# Mutating a minibinder against a STAS/SEC14 domain-containing protein

Target, a STAS/SEC14 domain-containing protein from Gammaproteobacteria: MQHSAHGSYIIEQQSNILLVDVQEPFNDVTAENYHQDIKQLIEKMTGEPWGSLITFRGSSVFTPDAEQQLRETTQYRQEKGMIAIAVVILNSAYADMQQMQLQRIYHDCQIEFHVFSDSEIAADWLNDFIEQANSLKNKQRKA

Starting binder, 64 residues: MTKEQALDVIENRAVYLALRGDPNAEKEFEAFLAKMAELYPDITPEDLEEEREFFKNVLEIKAQ

Folding the sequences together gives this model.
């Protein structure tokens, strides 16, 4: 492999939320590792509506390759039942630019998303959206 | 992923599209069905028709 990985990530599952914490933008190697690592957790979440809370740390804006990899992993998660993304951007001098890049990526993926300054608020929004989805699904089952 | 899990994913998409209220929701749902059928060949045309009915029902509930 000619390229080293740049950026790092921590992934965990909490109820119907996949928690992802990433430091610095991914290059293509890191994005591939991220995709492979996340598959195991996502299979446990398939079935009921779920969402991702993603924290991006640092001032590095996304490269074109990193944007493409984020699109691909987002599409994969949708194929596995993800319905929404909450984003937190921390410790960034270029948060507005990073938000615009993420907005483009997630709009192209046709996924509900919002950017927040606080992870607790992000989790509250995401849980509320998931609960609305569960309520609607349950009403159909009772009809 | 099993066929049952794939059908659950289709239903999550249907619910998401109903919540969003996009005027293109039906077109987007059909595109998603086509993608899932390619990924999971065990999904039959009868399965897809049941999921279209699910989506119609969810849209009706949301409109109320």
């Amino acid at each position: 492999m000619q390229h080293s990985a740049h950026g790092s990530y921590i992934i965990e599952q909490q109820s119907n939320i996949l928690l992802v914490d990433v430091q610095e933008p991914f290059n293509d190697v890191t994005a591939e590792n991220y995709h492979q690592d996340i598959k195991q957790l996502i299979e446990k979440m398939t079935g009921e509506p779920w969402g991702s809370l993603i924290t991006f740390r640092g001032s590095s804006v996304f490269t074109p390759d990193a944007e493409q990899q984020l699109r691909e992993t987002t599409q994969y998660r949708q194929e596995k039942g993800m319905i929404a993304i909450a984003v937190v951007i921390l410790n960034s001098a270029y948060a507005d630019m990073q938000q615009m890049q993420l907005q483009r990526i997630y709009h192209d993926c046709q996924i509900e998303f919002h950017v927040f300054s606080d992870s607790e608020i992000a989790a509250d929004w995401l849980n509320d959206f998931i609960e609305q989805a569960n309520s609607l699904k349950n009403k159909q089952r009772k009809a | 992923m099993t066929k049952e899990q794939a059908l659950d994913v289709i239903e999550n998409r249907a619910v998401y599209l109903a919540l969003r209220g996009d005027p293109n929701a039906e077109k987007e749902f059909e595109a998603f069905l086509a993608k899932m059928a390619e990924l999971y060949p065990d999904i039959t045309p009868e399965d897809l028709e049941e999921e279209r009915e699910f989506f119609k029902n969810v849209l009706e509930i949301k409109a109320q």

The target site combines nonpolar residues (Ile83, Ile111, Phe129, Ala133, Leu136) with loop backbone around Gly47, Gly81 and Gln110, and polar side chains including Glu79, Lys137 and Gln140. All structures and binding changes here are computational predictions, not observations.

Each mutant is made from the reference, the best design so far, and compared with it. Mutations always name binder residues.

## p.Tyr16Arg + p.Glu28Arg

Does this pair raise predicted binding?

Result: It doesn't; binding is about flat, and the starting design stays the reference. Like the tyrosine, Arg16 lies against target Ile83, Ile111 and Phe129, suggesting that its long carbon stem can partly replace a ring. Arg28 adds a hydrogen bond to target Gln110, without net benefit.

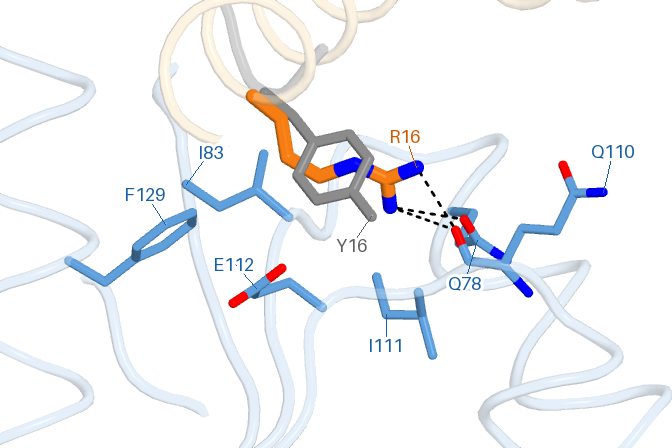
p.Tyr16Arg, with the old side chain gray, the new one orange and target residues, including Ile83, Ile111 and Phe129, blue. Dashes in these pictures mark polar contacts in a single prediction; the text counts only contacts that most of the models share.

## p.Val9Ile + p.Ala18Gln + p.Val58Phe

Do these mutations cost any binding?

Result: Yes, predicted binding drops. Val9 originally sits against target Glu79, Lys80 and Gly81, while binder Ala18 and Val58 border target Leu136. All the replacements are larger, so crowding is plausible, but the mutant cannot be placed reliably enough to tell.

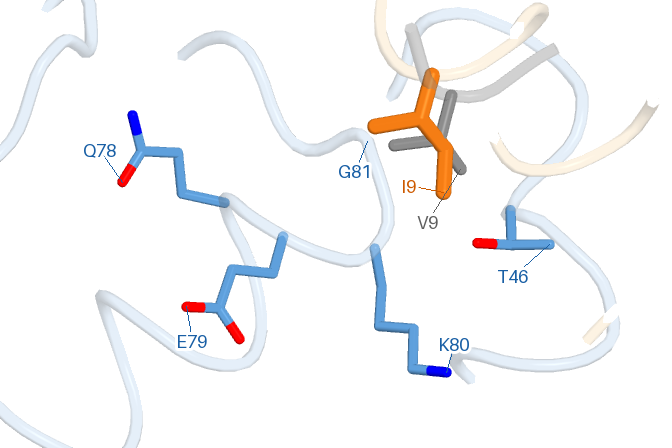
p.Val9Ile beside target Glu79, Lys80 and Gly81.

## p.Glu11Arg + p.Leu19Gly + p.Leu39Tyr

Does this combination reduce affinity for the target?

Result: Yes, predicted affinity falls sharply, and no dependable complex emerges. Glycine removes the Leu19 side chain that covers target Phe129, Gln132, Ala133 and Leu136, and may loosen the binder's first helix. The changes beside target Lys137 and Glu79 could also contribute.

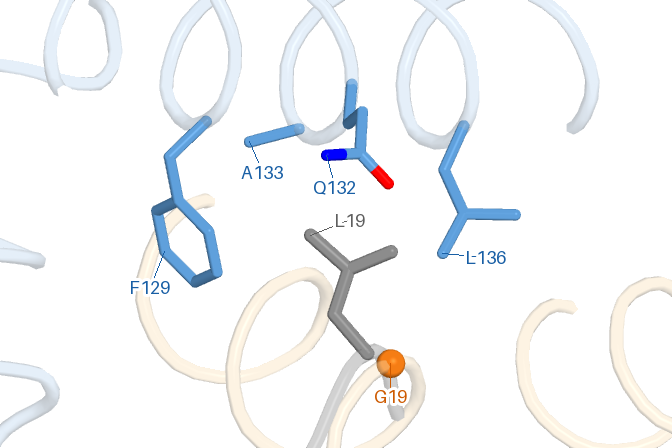
p.Leu19Gly, overlaid on the reference pose, near target Phe129, Ala133 and Leu136.

## p.Gln5Asn + p.Met36Ile

Does this pair make a weaker binder?

Result: No, modelled binding is essentially unchanged, and neither mutation is kept. The shorter Asn5 still meets target Thr46. Met36 only grazes target Glu79, so isoleucine probably gives up little by making no lasting contact.

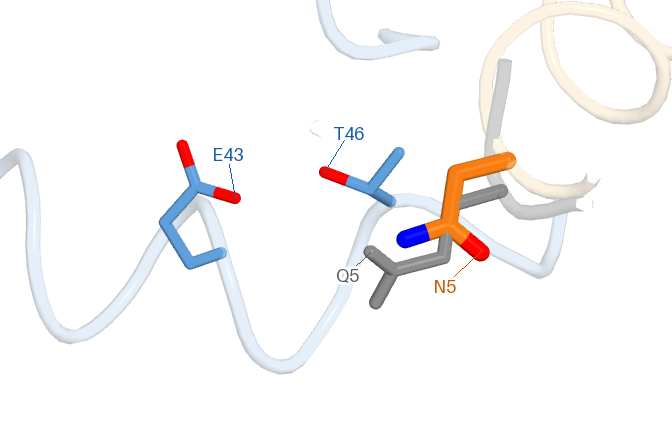
p.Gln5Asn beside target Glu43 and Thr46.

## p.Lys35Arg + p.Ile61Leu

Can this mutant out-bind the reference?

Result: Yes, it is predicted to, and it becomes the reference. Arg35, in the second helix, preserves the salt bridge to target Glu79. Leu61, in the third, keeps target Lys139 and Gln140 but leaves Leu136.

Elsewhere, binder Asp8 gains a salt bridge to target Arg141 and binder Phe32 meets target Gln78, while binder Gln5 leaves target Thr46. The benefit may come from this wider adjustment, and neither mutation can be credited alone.

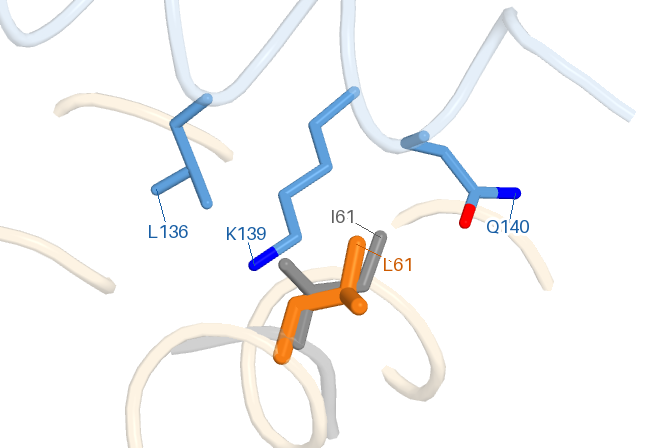
p.Ile61Leu beside target Leu136, Lys139 and Gln140.

## p.Asn57Leu + p.Leu61Gln

Do these mutations raise computed binding?

Result: They don't; it stays about level, and the reference stands. Leu57 touches target Gln140 as asparagine does, while Gln61 trades target Lys139 and Gln140 for Leu136. This end of the third helix seems to tolerate the exchange of polar and nonpolar side chains.

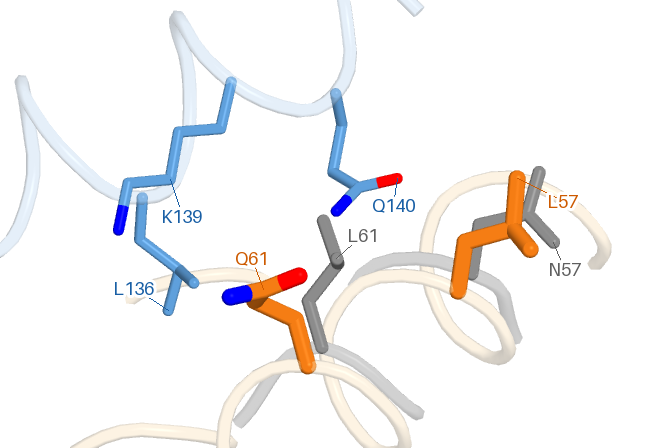
p.Asn57Leu + p.Leu61Gln near target Leu136, Lys139 and Gln140.

## p.Arg13Glu + p.Arg35Glu

Do these charge reversals cost any binding?

Result: Yes, binding is predicted to decline. Glu35 puts a negative charge beside target Glu79, likely turning attraction into repulsion. Glu13 still touches target Gln110 but loses arginine's hydrogen bond to its backbone, which may add to the cost.

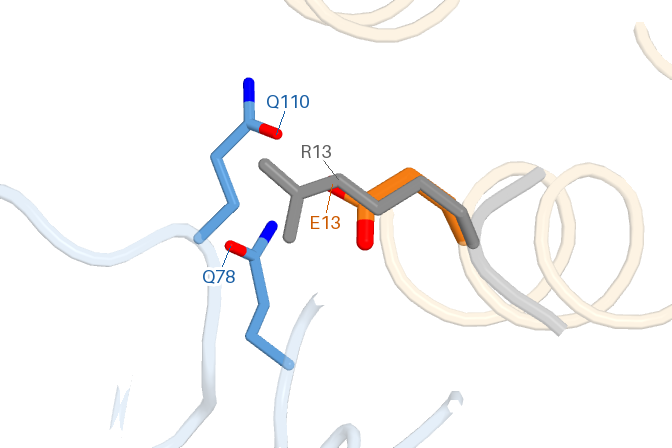
p.Arg13Glu beside target Gln78 and Gln110.

## p.Phe54Ile + p.Asn57Asp

Does this pair reduce affinity?

Result: Yes, it lowers computed affinity. Both original side chains rest on target Gln140; Ile54 stays in contact, but Asp57 scarcely reaches it. Thinner packing may be responsible, despite a new contact between binder Glu11 and target Lys137.

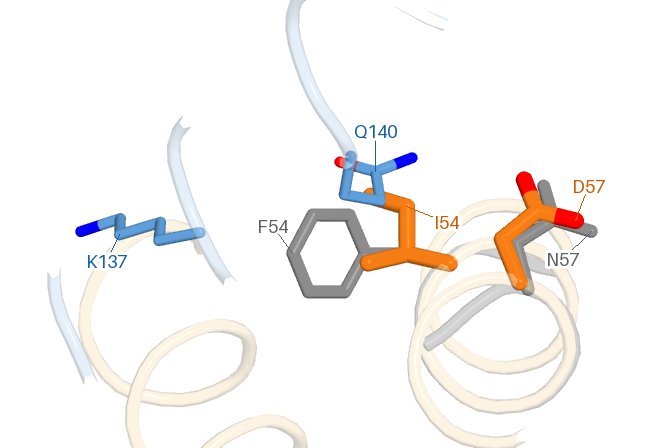
p.Phe54Ile + p.Asn57Asp near target Lys137 and Gln140.

## p.Glu11His + p.Val15Arg + p.Ala18Ile

Do these first-helix mutations make a weaker binder?

Result: Yes, a much weaker one is predicted, with no trustworthy bound structure. In the reference, Val15 nestles against target Ala133, Leu136 and Lys137, where a long, positive arginine probably fits poorly. His11 also removes the acid that pairs with target Arg141, and Ile18 adds bulk near target Leu136.

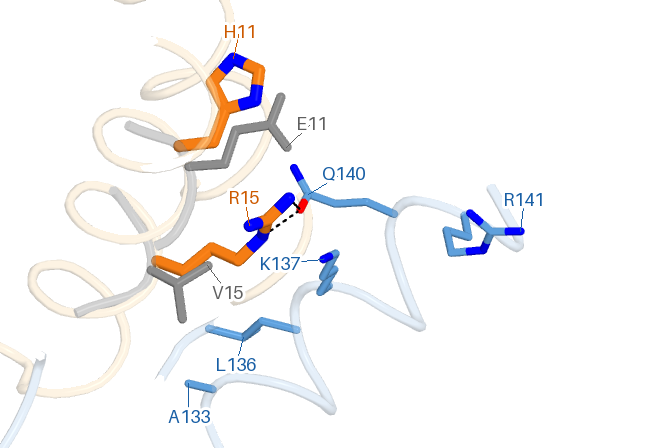
p.Glu11His + p.Val15Arg near target Ala133, Leu136, Lys137 and Arg141.

## p.Met1Glu + p.Val15Phe + p.Tyr16Lys

Can this combination out-bind the reference?

Result: No, its predicted binding falls far short, and its placement is uncertain. Phenylalanine may overfill the space used by binder Val15, while Lys16 removes the ring lying on target Ile83, Ile111 and Phe129. Binder Met1 has little contact to lose, though its effect is not isolated.

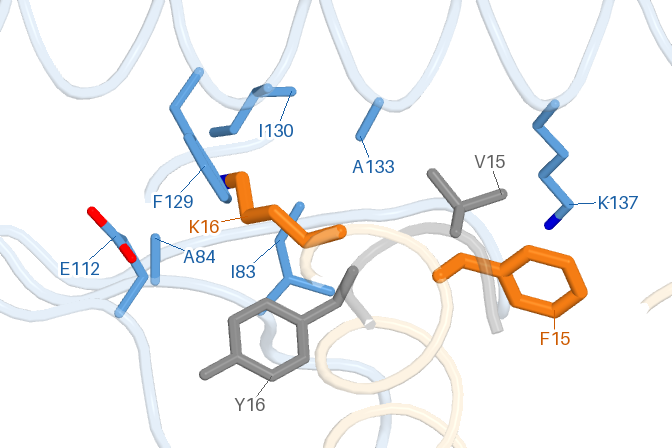
p.Val15Phe + p.Tyr16Lys, overlaid on the reference pose, near target Ile83, Phe129 and Ala133.

## p.Asp8Tyr + p.Tyr16Asp + p.Arg35Lys

Does this set raise predicted binding?

Result: It doesn't; it lowers it. Of tyrosine's broad contacts, Asp16 retains only target Ile83, and a short acid probably suits that nonpolar patch badly. Tyr8 stays on target Gly47 but forfeits the salt bridge to target Arg141. Lys35 still pairs with target Glu79.

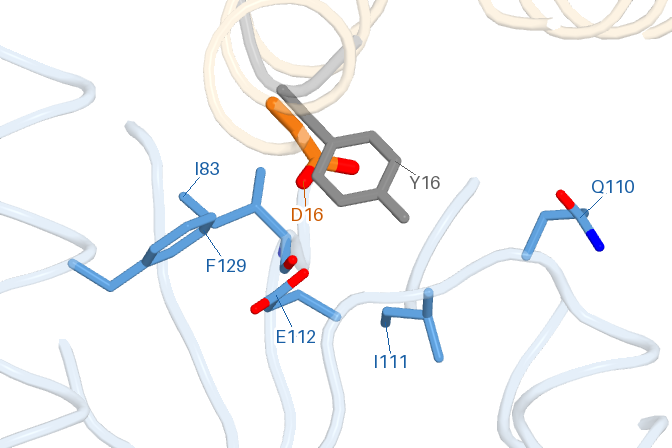
p.Tyr16Asp beside target Ile83, Ile111 and Phe129.

## p.Leu19Ala + p.Asn57Asp

Is there a binding cost to this pair?

Result: Yes, a large predicted one, and the model finds no convincing arrangement. Alanine favors helices but lacks leucine's reach toward target Phe129 and Leu136, so lost packing is a likely cause. Asp57, replacing a contact with target Gln140, may share responsibility.

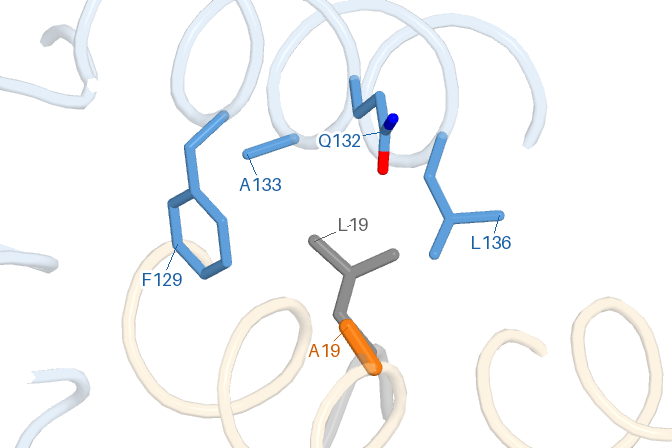
p.Leu19Ala facing target Phe129, Gln132, Ala133 and Leu136.

## p.Arg13Lys + p.Phe32Val + p.Val58Ala

Do these smaller side chains reduce affinity?

Result: No, they raise predicted affinity, and this mutant becomes the reference. Lys13 hydrogen-bonds to the target backbone at Gln78 instead of Gln110. Val32 gives up phenylalanine's contact with target Gln78, and Ala58 keeps target Leu136 while releasing Gln140.

Binder Asn12 gains a hydrogen bond to the backbone of target Thr46, and binder Tyr16 bonds to the backbone of target Ile111 rather than Glu112. The mutations together may let the first helix settle more favorably.

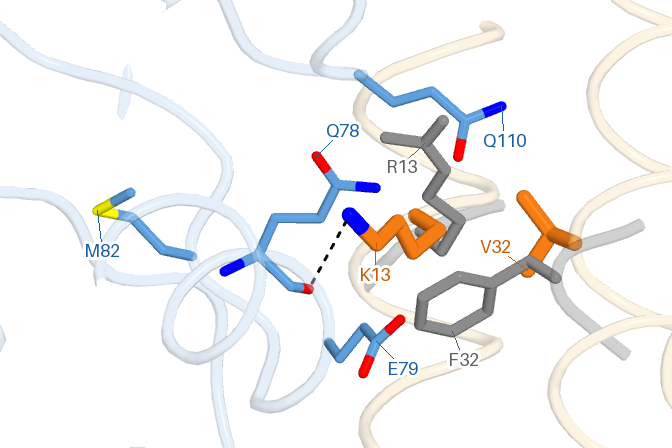
p.Arg13Lys + p.Phe32Val near target Gln78, Glu79 and Gln110.

## p.Met1Trp + p.Glu28Asn + p.Ala58Ser

Does this set weaken the binder?

Result: Yes, modelled binding is weaker. Trp1 keeps the contact with target Lys80, and binder position 28 remains peripheral. Ser58 exchanges packing against target Leu136 for a hydrogen bond to Gln140, while binder Asn12 loses its bond to the backbone of target Gly81. Either loss could matter.

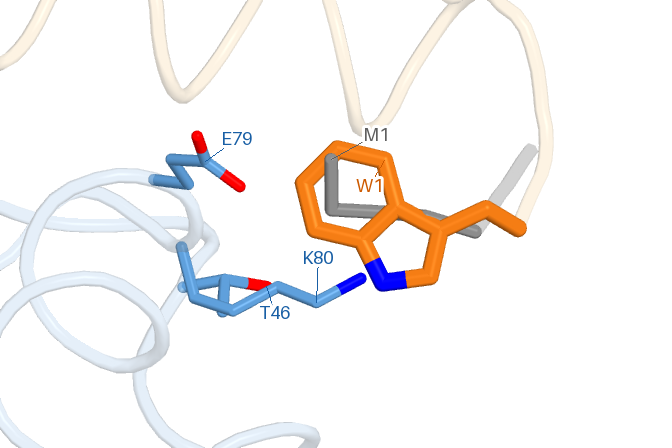
p.Met1Trp beside target Thr46, Glu79 and Lys80.

## p.Tyr16Asp + p.Arg35Pro + p.Phe54Tyr

Can this mutant bind more tightly than the reference?

Result: No, it is predicted to fall far short, with no reliable docking. Asp16 removes the ring from the target's nonpolar patch. Pro35 removes the charge paired with target Glu79 and may distort the second helix. Tyr54 adds a hydroxyl, of unknown effect, to a ring beside target Lys137 and Gln140.

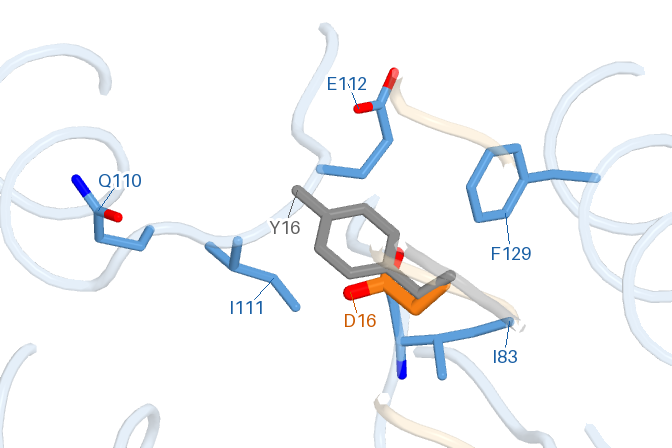
p.Tyr16Asp near target Ile83, Glu112 and Phe129.

## p.Asp8Asn + p.Glu28Gln

Does turning these acids into amides raise binding?

Result: It doesn't; predicted binding falls. Asn8 still meets target Gly47, and Gln28 still only brushes target Gln110, so the local contacts offer little explanation. Binder Asn12 again loses its hydrogen bond to the backbone of target Gly81, a possible indirect cause.

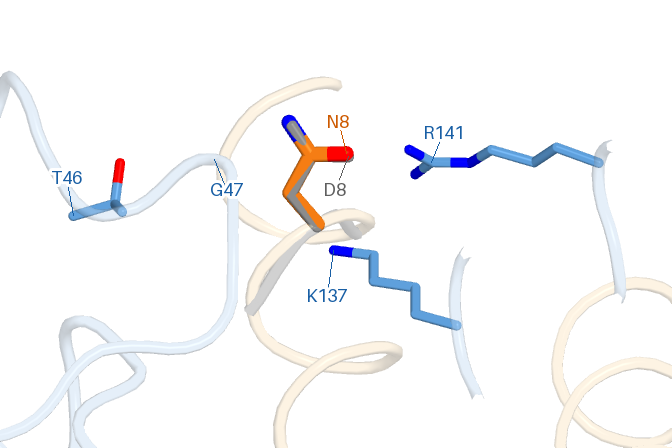
p.Asp8Asn near target Gly47, Lys137 and Arg141.

## The final design

The best design carries p.Arg13Lys + p.Phe32Val + p.Lys35Arg + p.Val58Ala + p.Ile61Leu. It is predicted to bind far better than the start, with a confidently modelled interface.

Final sequence: MTKEQALDVIENKAVYLALRGDPNAEKEFEAVLARMAELYPDITPEDLEEEREFFKNALELKAQ

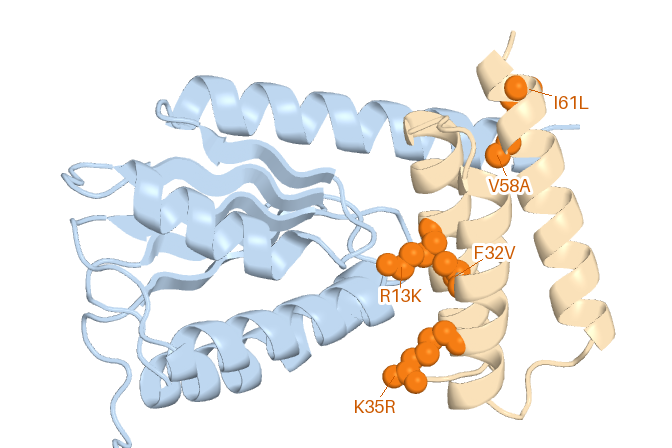
The whole final complex, with the target pale blue, the binder pale orange and side chains that differ from the start as orange spheres.

## What does this target want from a binder?

The predictions favor an interface carried by the binder's first helix. Compact Val15 and larger, nonpolar Leu19 cover the target helix around Ala133 and Leu136. Binder Tyr16 combines packing on target Ile83, Ile111 and Phe129 with a backbone hydrogen bond, although arginine is tolerated there in one pairing. Binder Asn12 and Lys13 supply further hydrogen bonds to the target backbone.

Around that core, the predictions favor a positive residue at binder position 35, facing target Glu79. On the third helix they favor aromatic Phe54, small Ala58 and Leu61, though position 61 appears adaptable.

The binder changes to avoid, all inferred from combined mutations, are shrinking position 19, enlarging 15, placing acids at 13, 16, 35 or 57, removing the acid at 8, and putting proline at 35.